# Side-chain replacements in a minibinder against SsgA

A histidine, able both to hydrogen-bond and to pack through its ring, lies among arginines and small nonpolar residues on the strands of SsgA, a sporulation and cell division protein from Streptomyces. A 92-residue minibinder faced this site with three strands of its own. All structures and binding changes came from computation, with nothing measured in the laboratory.

Target sequence: MRDPVTSWNETRPARGDLCPRLTLTVLVLVDGEAVPFHTRFDYDRDDPLAVRMAFLDAPDPARPWVFSRDLLYAGLHAPAGDGAVRVRPPCRCHSPTMARILLHGGRSAAALYVPAAELHDWLEGTYAAVRAGEEASRLRVDDMLRRLVRGG

Starting binder: MKVSKEMKEKIAEKVKELVKKYLEEKGNKDVHVEVFVDSFKYEDLPGEGISLLIDIFYYDKNGKPKPELLNVNVPPNFTLEEVEKKVLKALQ

A model of the two together, with the target as the first chain:
């Protein structure tokens, strides 16, 4: 049974902590400046392909940044991504402990330096919750059909 | 004119060399530079402009790690010399 209610016990938390949240200090580089931000990574089993990162220090209601889980994970091991999001593993040529998430969209660019070991261990936890290749079984067919029927 | 993949690769390599040289001449150590070049169209101009993401890491004279990022945008009908000039300006 793939109903979210039936996949988990009835005491399942409503507060979005099906996987523990990860809080990290991320260095954000824009216009040549590096600014540390407290960030929070979240993973929702009902949106299993995505990882969300929120900036806790942002002055406005920050919309979380959404990344492909698989892209982040791949990028922790070898250069990944060739579009707007590129992920680079730690290396002695840039930083032995930090992964880089390079964002290049339109005329804008930013880099995020993220502690790689902590992100890796947290992502391993998300794969323990929803295994690689099993993400589609978490997407309910009736939800997908509902979206198609309503057409937007 | 469209910006070919070969042109993007040439620009990236030239800018990488330029940035690395500039930073080394300032006394920085272990300078590493990656350059990514994307193209985009202006609504009101023929041809494509480019946007550069320049990802930089080095140690300064005091041994402090220095991660830096530059974003340089160049409108259509540019020359390589114009790109290099804009990059040098952004480094200052």
């Amino acid at each position: 049974m793939r109903d979210p209610v039936t996949s988990w016990n009835e005491t399942r938390p409503a507060r979005g902590d099906l996987c523990p949240r990860l809080t990290l200090t991320v260095l954000v580089l824009v216009d040549g400046e590096a600014v540390p931000f407290h960030t929070r990574f979240d993973y929702d089993r009902d949106d299993p392909l995505a990882v969300r990162m929120a900036f806790l220090d942002a002055p406005d209601p920050a919309r979380p940044w959404v990344f492909s889980r698989d892209l982040l994970y791949a990028g922790l091991h070898a250069p990944a991504g060739d579009g707007a999001v590129r992920v680079r593993p730690p290396c002695r040529c840039h930083s032995p402990t930090m992964a880089r998430i390079l964002l290049h969209g339109g005329r804008s660019a930013a880099a995020l330096y993220v502690p790689a070991a902590e992100l890796h261990d947290w992502l391993e936890g998300t794969y323990a919750a929803v295994r690689a290749g099993e993400e589609a079984s978490r997407l309910r067919v009736d939800d997908m059909l509902r979206r198609l029927v309503r057409g937007g | 004119m469209k910006v070919s993949k070969e042109m993007k690769e040439k620009i990236a390599e030239k800018v990488k060399e330029l940035v690395k040289k500039y930073l080394e001449e300032k006394g920085n150590k272990d300078v590493h530079v990656e350059v990514f070049v994307d193209s985009f169209k202006y609504e009101d101009l023929p041809g494509e402009g480019i946007s550069l993401l320049i990802d930089i890491f080095y140690y300064d004279k005091n041994g402090k790690p220095k991660p830096e990022l530059l974003n340089v945008n160049v409108p259509p009908n540019f020359t390589l010399e114009e790109v290099e000039k804009k990059v040098l300006k952004a480094l200052q």

Each design was built from and compared with the best so far, termed the parent.

## Asp55Met

Binder Asp55, on the second strand, formed a salt bridge with target Arg100 and packed against Leu102. Methionine was predicted to weaken binding greatly. No reliable complex emerged, probably because a neutral side chain could not balance the arginine's charge.

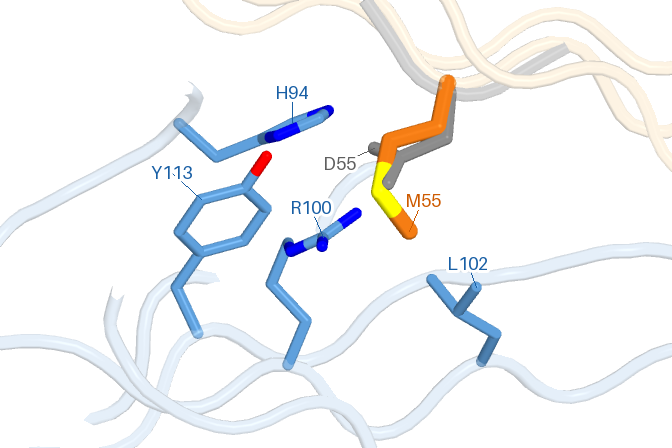
Asp55Met on the parent's pose near target Arg100 and Leu102, with the old side chain gray, the new one orange and target residues blue. Throughout, dashed lines are the polar contacts of just the one model drawn; the description keeps to bonds found in a majority of the models.

## Leu52Arg

Binder Leu52, on the same strand, only grazed target His104. The computed verdict on arginine was strong destabilization of binding, with no dependable pose. So little contact did not explain this, although the leucine may have supported the binder's own fold.

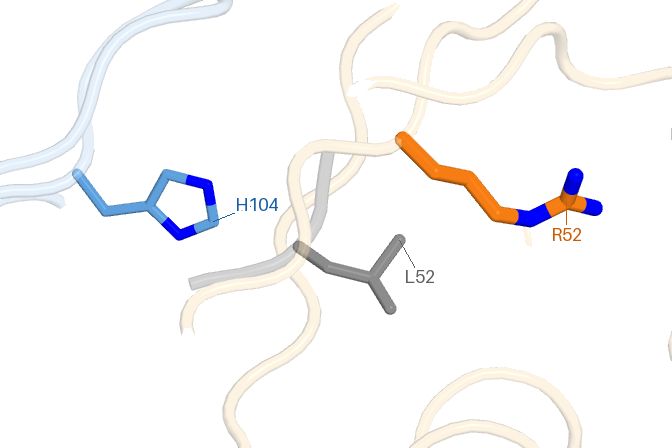
Leu52Arg on the parent's pose near target His104.

## His32Glu

Binder His32, on the first strand, lay lightly against target Cys93 and His94. In the model, glutamate appeared to leave the binder worse at binding. It made no steady contact, and binder Leu53 and Asn71 lost interactions with target Ala109, suggesting a wider shift.

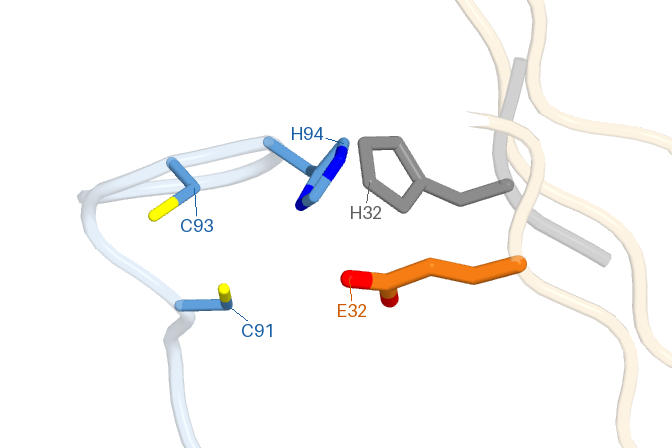
His32Glu near target Cys93 and His94.

## Glu34His

Binder Glu34, further along that strand, formed a salt bridge with target Arg88. The predicted effect of histidine was a large loss of binding. The complex could not be placed with confidence, perhaps because a negative charge had been removed from beside an arginine-rich surface.

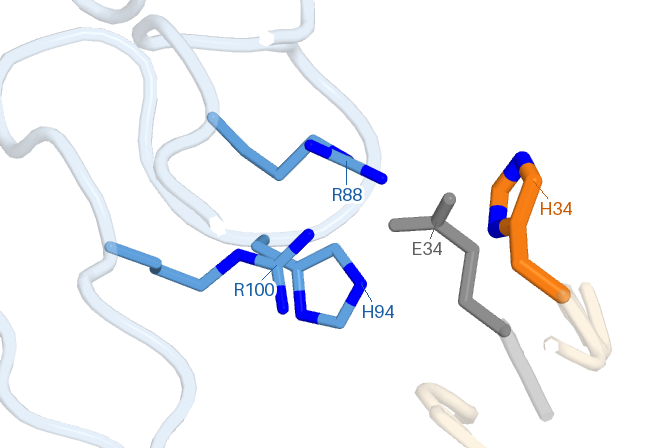
Glu34His near target Arg88 and Arg100.

## Phe40Gln

Binder Phe40, on the first strand, packed against Arg107 in a target loop. Glutamine was judged stabilizing for binding in the model, and this design became the parent. The new amide hydrogen-bonded to the backbone of target Gly106, suggesting that the loop suited a polar partner. Binder Asn71 gained a backbone partner in target Ser108, although some neighbouring contacts lapsed.

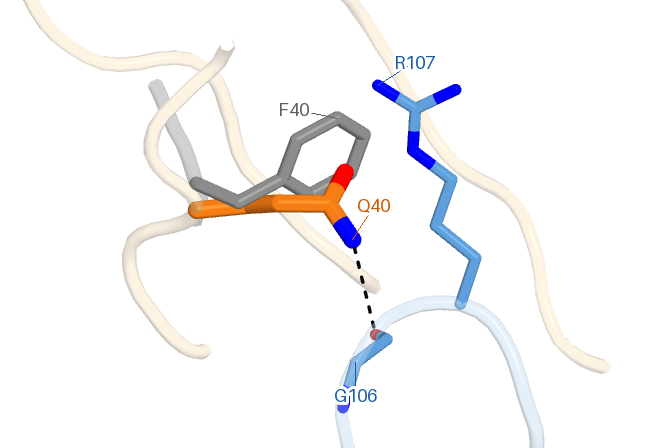
Phe40Gln near target Gly106 and Arg107.

## Asp55Leu

Binder Asp55, which contacted target Arg100 and Leu102, was next replaced with leucine. The resulting design appeared much worse at binding in the model and had no credible pose. As with methionine, nonpolar bulk seemed a poor substitute for the salt bridge.

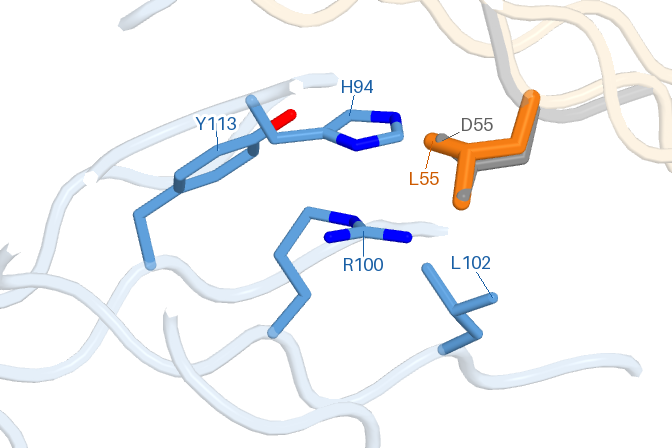
Asp55Leu on the parent's pose near target Arg100 and Leu102.

## Glu34Pro and Phe57Ile

Binder Glu34 paired with target Arg88, while Phe57, on the second strand, packed against target Cys93 and His94. Together, the replacements were predicted to weaken binding severely. The pose was unresolved, and either could have been responsible: proline disrupts strands, and isoleucine lacks a broad aromatic face.

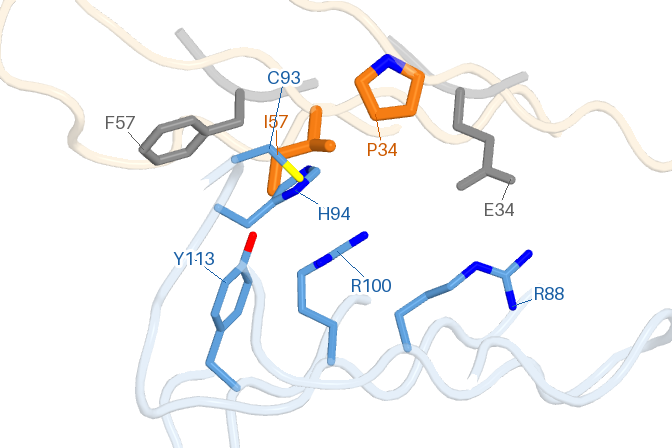
Glu34Pro and Phe57Ile on the parent's pose near target Arg88, Cys93 and His94.

## Asp55Glu and Pro67Lys

Binder Asp55 bridged to target Arg100 and rested on Leu102; Pro67, on the third strand, brushed target Leu29 and Tyr113. The computed verdict on the pair was stabilization of binding, and both were carried forward.

Glu55 kept the aspartate's contacts and added a hydrogen bond to target Tyr113. Lys67 packed against that tyrosine and hydrogen-bonded to target Ser95. Binder Asp30 and Tyr59 also engaged target His94, while Glu34 lost its bridge to target Arg88, which was evidently dispensable here. Longer reach may have helped at both positions, but their contributions could not be separated.

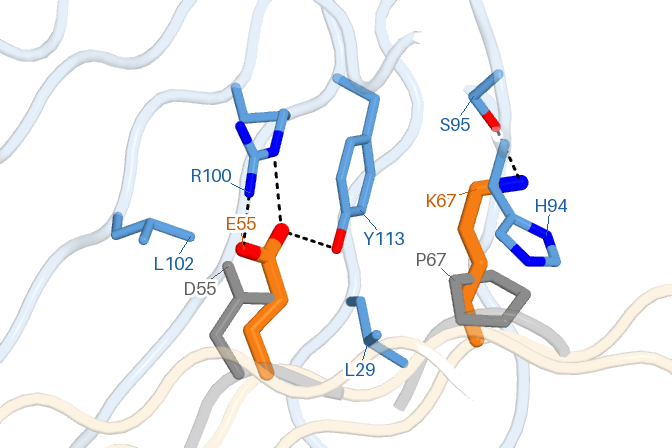
Asp55Glu and Pro67Lys near target Ser95, Arg100 and Tyr113.

## Glu34Leu and Leu69Phe

Binder Glu34 now only skirted target Arg100, whereas Leu69, on the third strand, lay against target Leu29, Ala109, Ala110 and Ala111. In the model, the two replacements left the binder far less able to bind, without a trustworthy pose. Phenylalanine may have crowded the nonpolar patch, or the lost charge may have mattered.

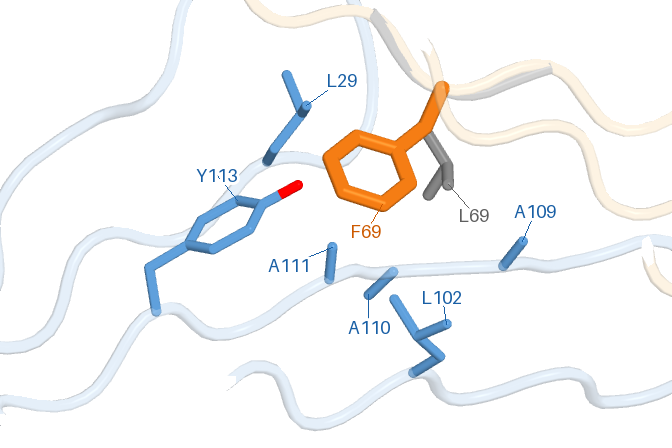
Leu69Phe on the parent's pose near target Leu29, Ala109, Ala110 and Ala111.

## Glu68Asp

Binder Glu68, on the third strand, made marginal contact with target Leu29. Shortening it to aspartate was predicted to weaken binding. The new residue merely brushed target Leu29 and Gly32, which offered no clear explanation.

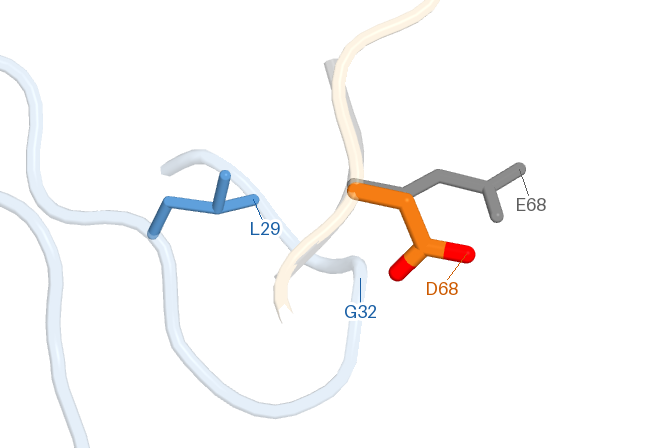
Glu68Asp near target Leu29 and Gly32.

## Leu53His

Binder Leu53, on the second strand, packed against target His104. The model's verdict on histidine was that it strongly destabilized binding. No convincing complex formed, possibly because a rigid ring fitted poorly where the leucine had sat.

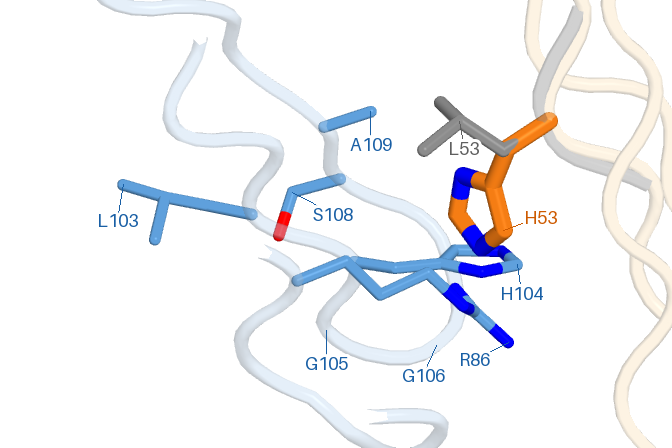
Leu53His on the parent's pose near target His104 and Ala109.

## Glu68Phe and Asn71Ser

Binder Glu68 grazed target Leu29, while Asn71, on the same strand, hydrogen-bonded to target His104 and packed against Ala109. The double replacement appeared to leave the binder much poorer at binding in the model. Phe68 remained peripheral, and Ser71 only skimmed target Arg107, Ser108 and Ala109. Serine was probably too short to reach His104, although neither replacement was tested alone.

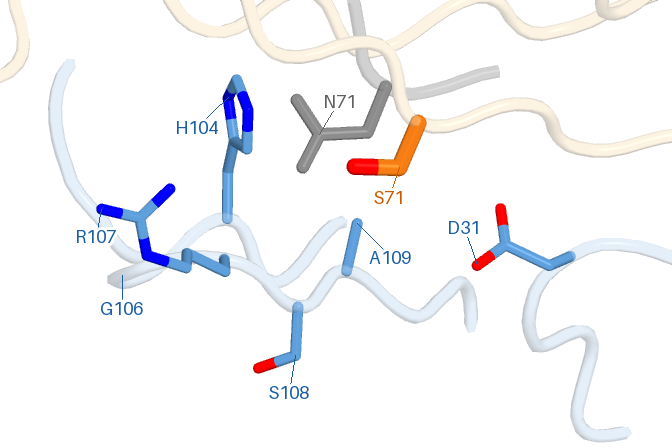
Asn71Ser near target His104, Arg107, Ser108 and Ala109.

## Asp38Pro and Glu68Tyr

Binder Asp38, on the first strand, formed a salt bridge with target Arg86 and both hydrogen-bonded to and packed against His104. Binder Glu68 had only its light contact with target Leu29. Replacing both was predicted to weaken binding sharply, and the pose became uncertain. Proline removed a charged partner and may have distorted the strand, but the tyrosine could also have contributed.

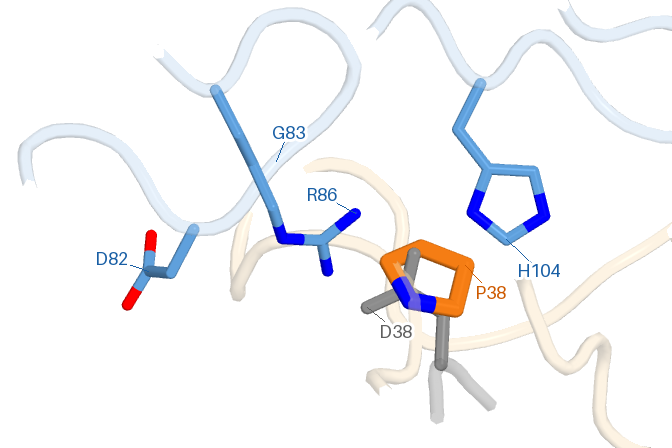
Asp38Pro on the parent's pose near target Arg86 and His104.

## Gln40Ser

In this parent, binder Gln40 made only faint contact with target Gly106. Serine was computed to be destabilizing for binding. It touched Gly106 and Arg107 lightly, while binder Ser51 and Lys67 lost hydrogen bonds to target Gly106 and Ser95, respectively. Polarity alone seemed insufficient, and glutamine's length may have mattered.

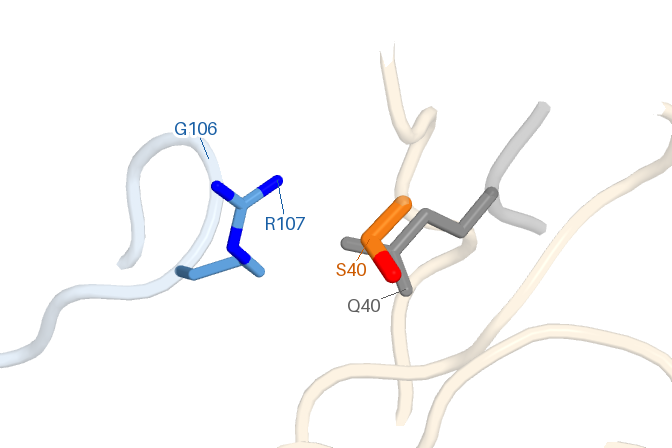
Gln40Ser near target Gly106 and Arg107.

## Leu53Phe

Binder Leu53, resting on target His104, was replaced with phenylalanine. In the model, this left the binder far worse at binding, with no well-defined placement. Since polar and nonpolar rings had both fared badly, shape was a likelier cause than polarity.

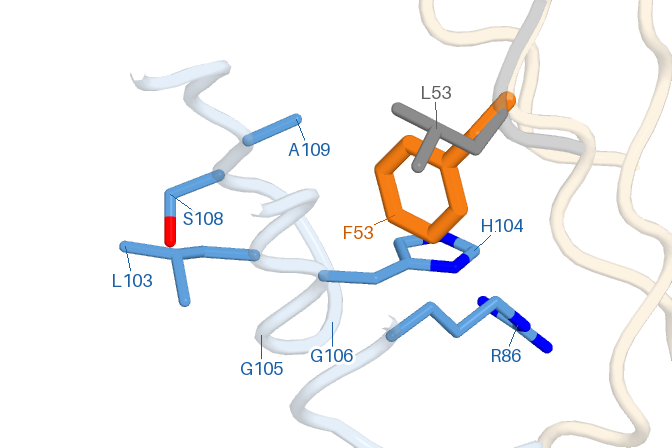
Leu53Phe on the parent's pose near target His104 and Ala109.

## Phe36Ile

Binder Phe36, on the first strand, packed against target Arg86, Arg88 and Leu102. The predicted effect of isoleucine was to weaken binding greatly. Ile36 retained only Arg86, and new packing by binder Leu53 and Phe57 did not compensate. The ring's breadth, and its ability to lie against arginine side chains, probably suited this surface.

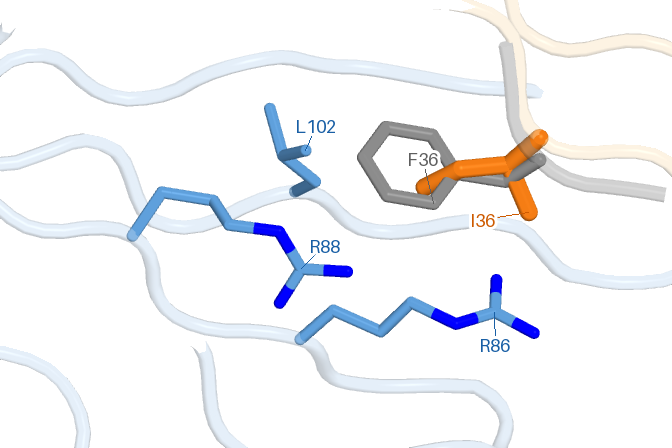
Phe36Ile near target Arg86, Arg88 and Leu102.

## Glu68Lys

Binder Glu68, at the fringe of target Leu29, was replaced with lysine. The charge reversal was judged stabilizing for binding in the model and was retained. Lys68 made the same minimal contact, leaving the gain unexplained, although a positive charge may have suited the target loop bearing Asp31 and Glu33.

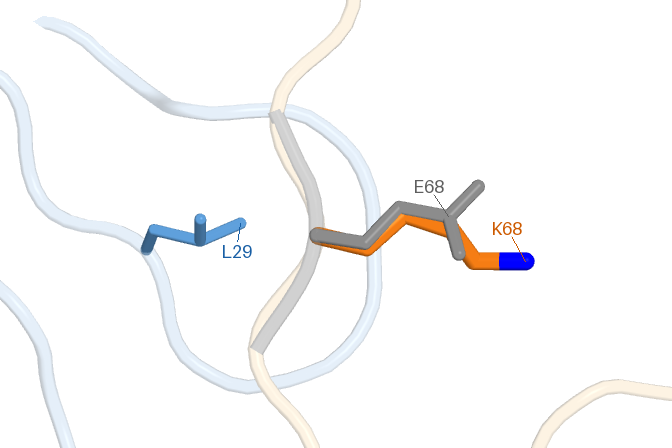
Glu68Lys near target Leu29.

## The resulting binder

The best design combined Phe40Gln, Asp55Glu, Pro67Lys and Glu68Lys. It was predicted to bind far better than the starting design, through a confidently modelled interface.

Final binder: MKVSKEMKEKIAEKVKELVKKYLEEKGNKDVHVEVFVDSQKYEDLPGEGISLLIEIFYYDKNGKPKKKLLNVNVPPNFTLEEVEKKVLKALQ

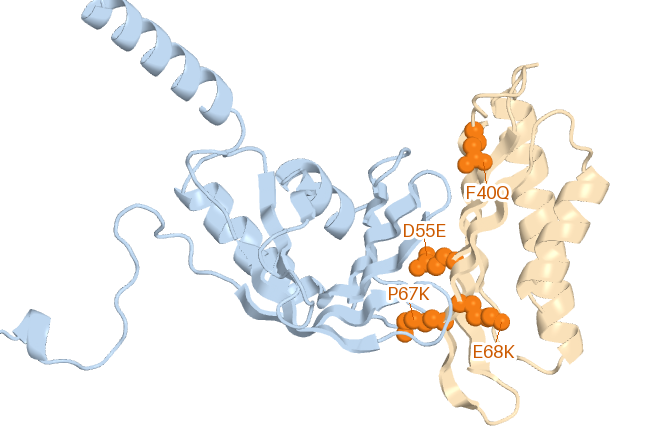
The whole final complex, with the target pale blue, the binder pale orange and side chains differing from the start as orange spheres.

## What the predictions favored

The predictions favored a binder that met the target's arginines with acidic and aromatic side chains. Position 55 needed a carboxylate opposite target Arg100, and position 36 did best with phenylalanine across target Arg86, Arg88 and Leu102. Around target His104, the preferred arrangement was a leucine at binder position 53 among the hydrogen-bonding Asp38, Ser51 and Asn71, with Asp38 also pairing with target Arg86.

Further out, binder Leu69 covered the target's leucine and alanine patch, Phe57 and Tyr59 lay against target His94, and Lys67 reached target Ser95 and Tyr113. These assignments rested on modelled contacts and paired replacements, and were less certain. Single replacements favored glutamine at 40, beside target Gly106, and lysine over an acid at 68.

The predictions argued against nonpolar residues at 55, rings at 53, isoleucine at 36 and serine at 40. Glutamate at 32, histidine at 34 and arginine at 52 were also disfavored, as were both designs that introduced proline into the first strand. Light contact with the target did not mean that a position could be changed freely.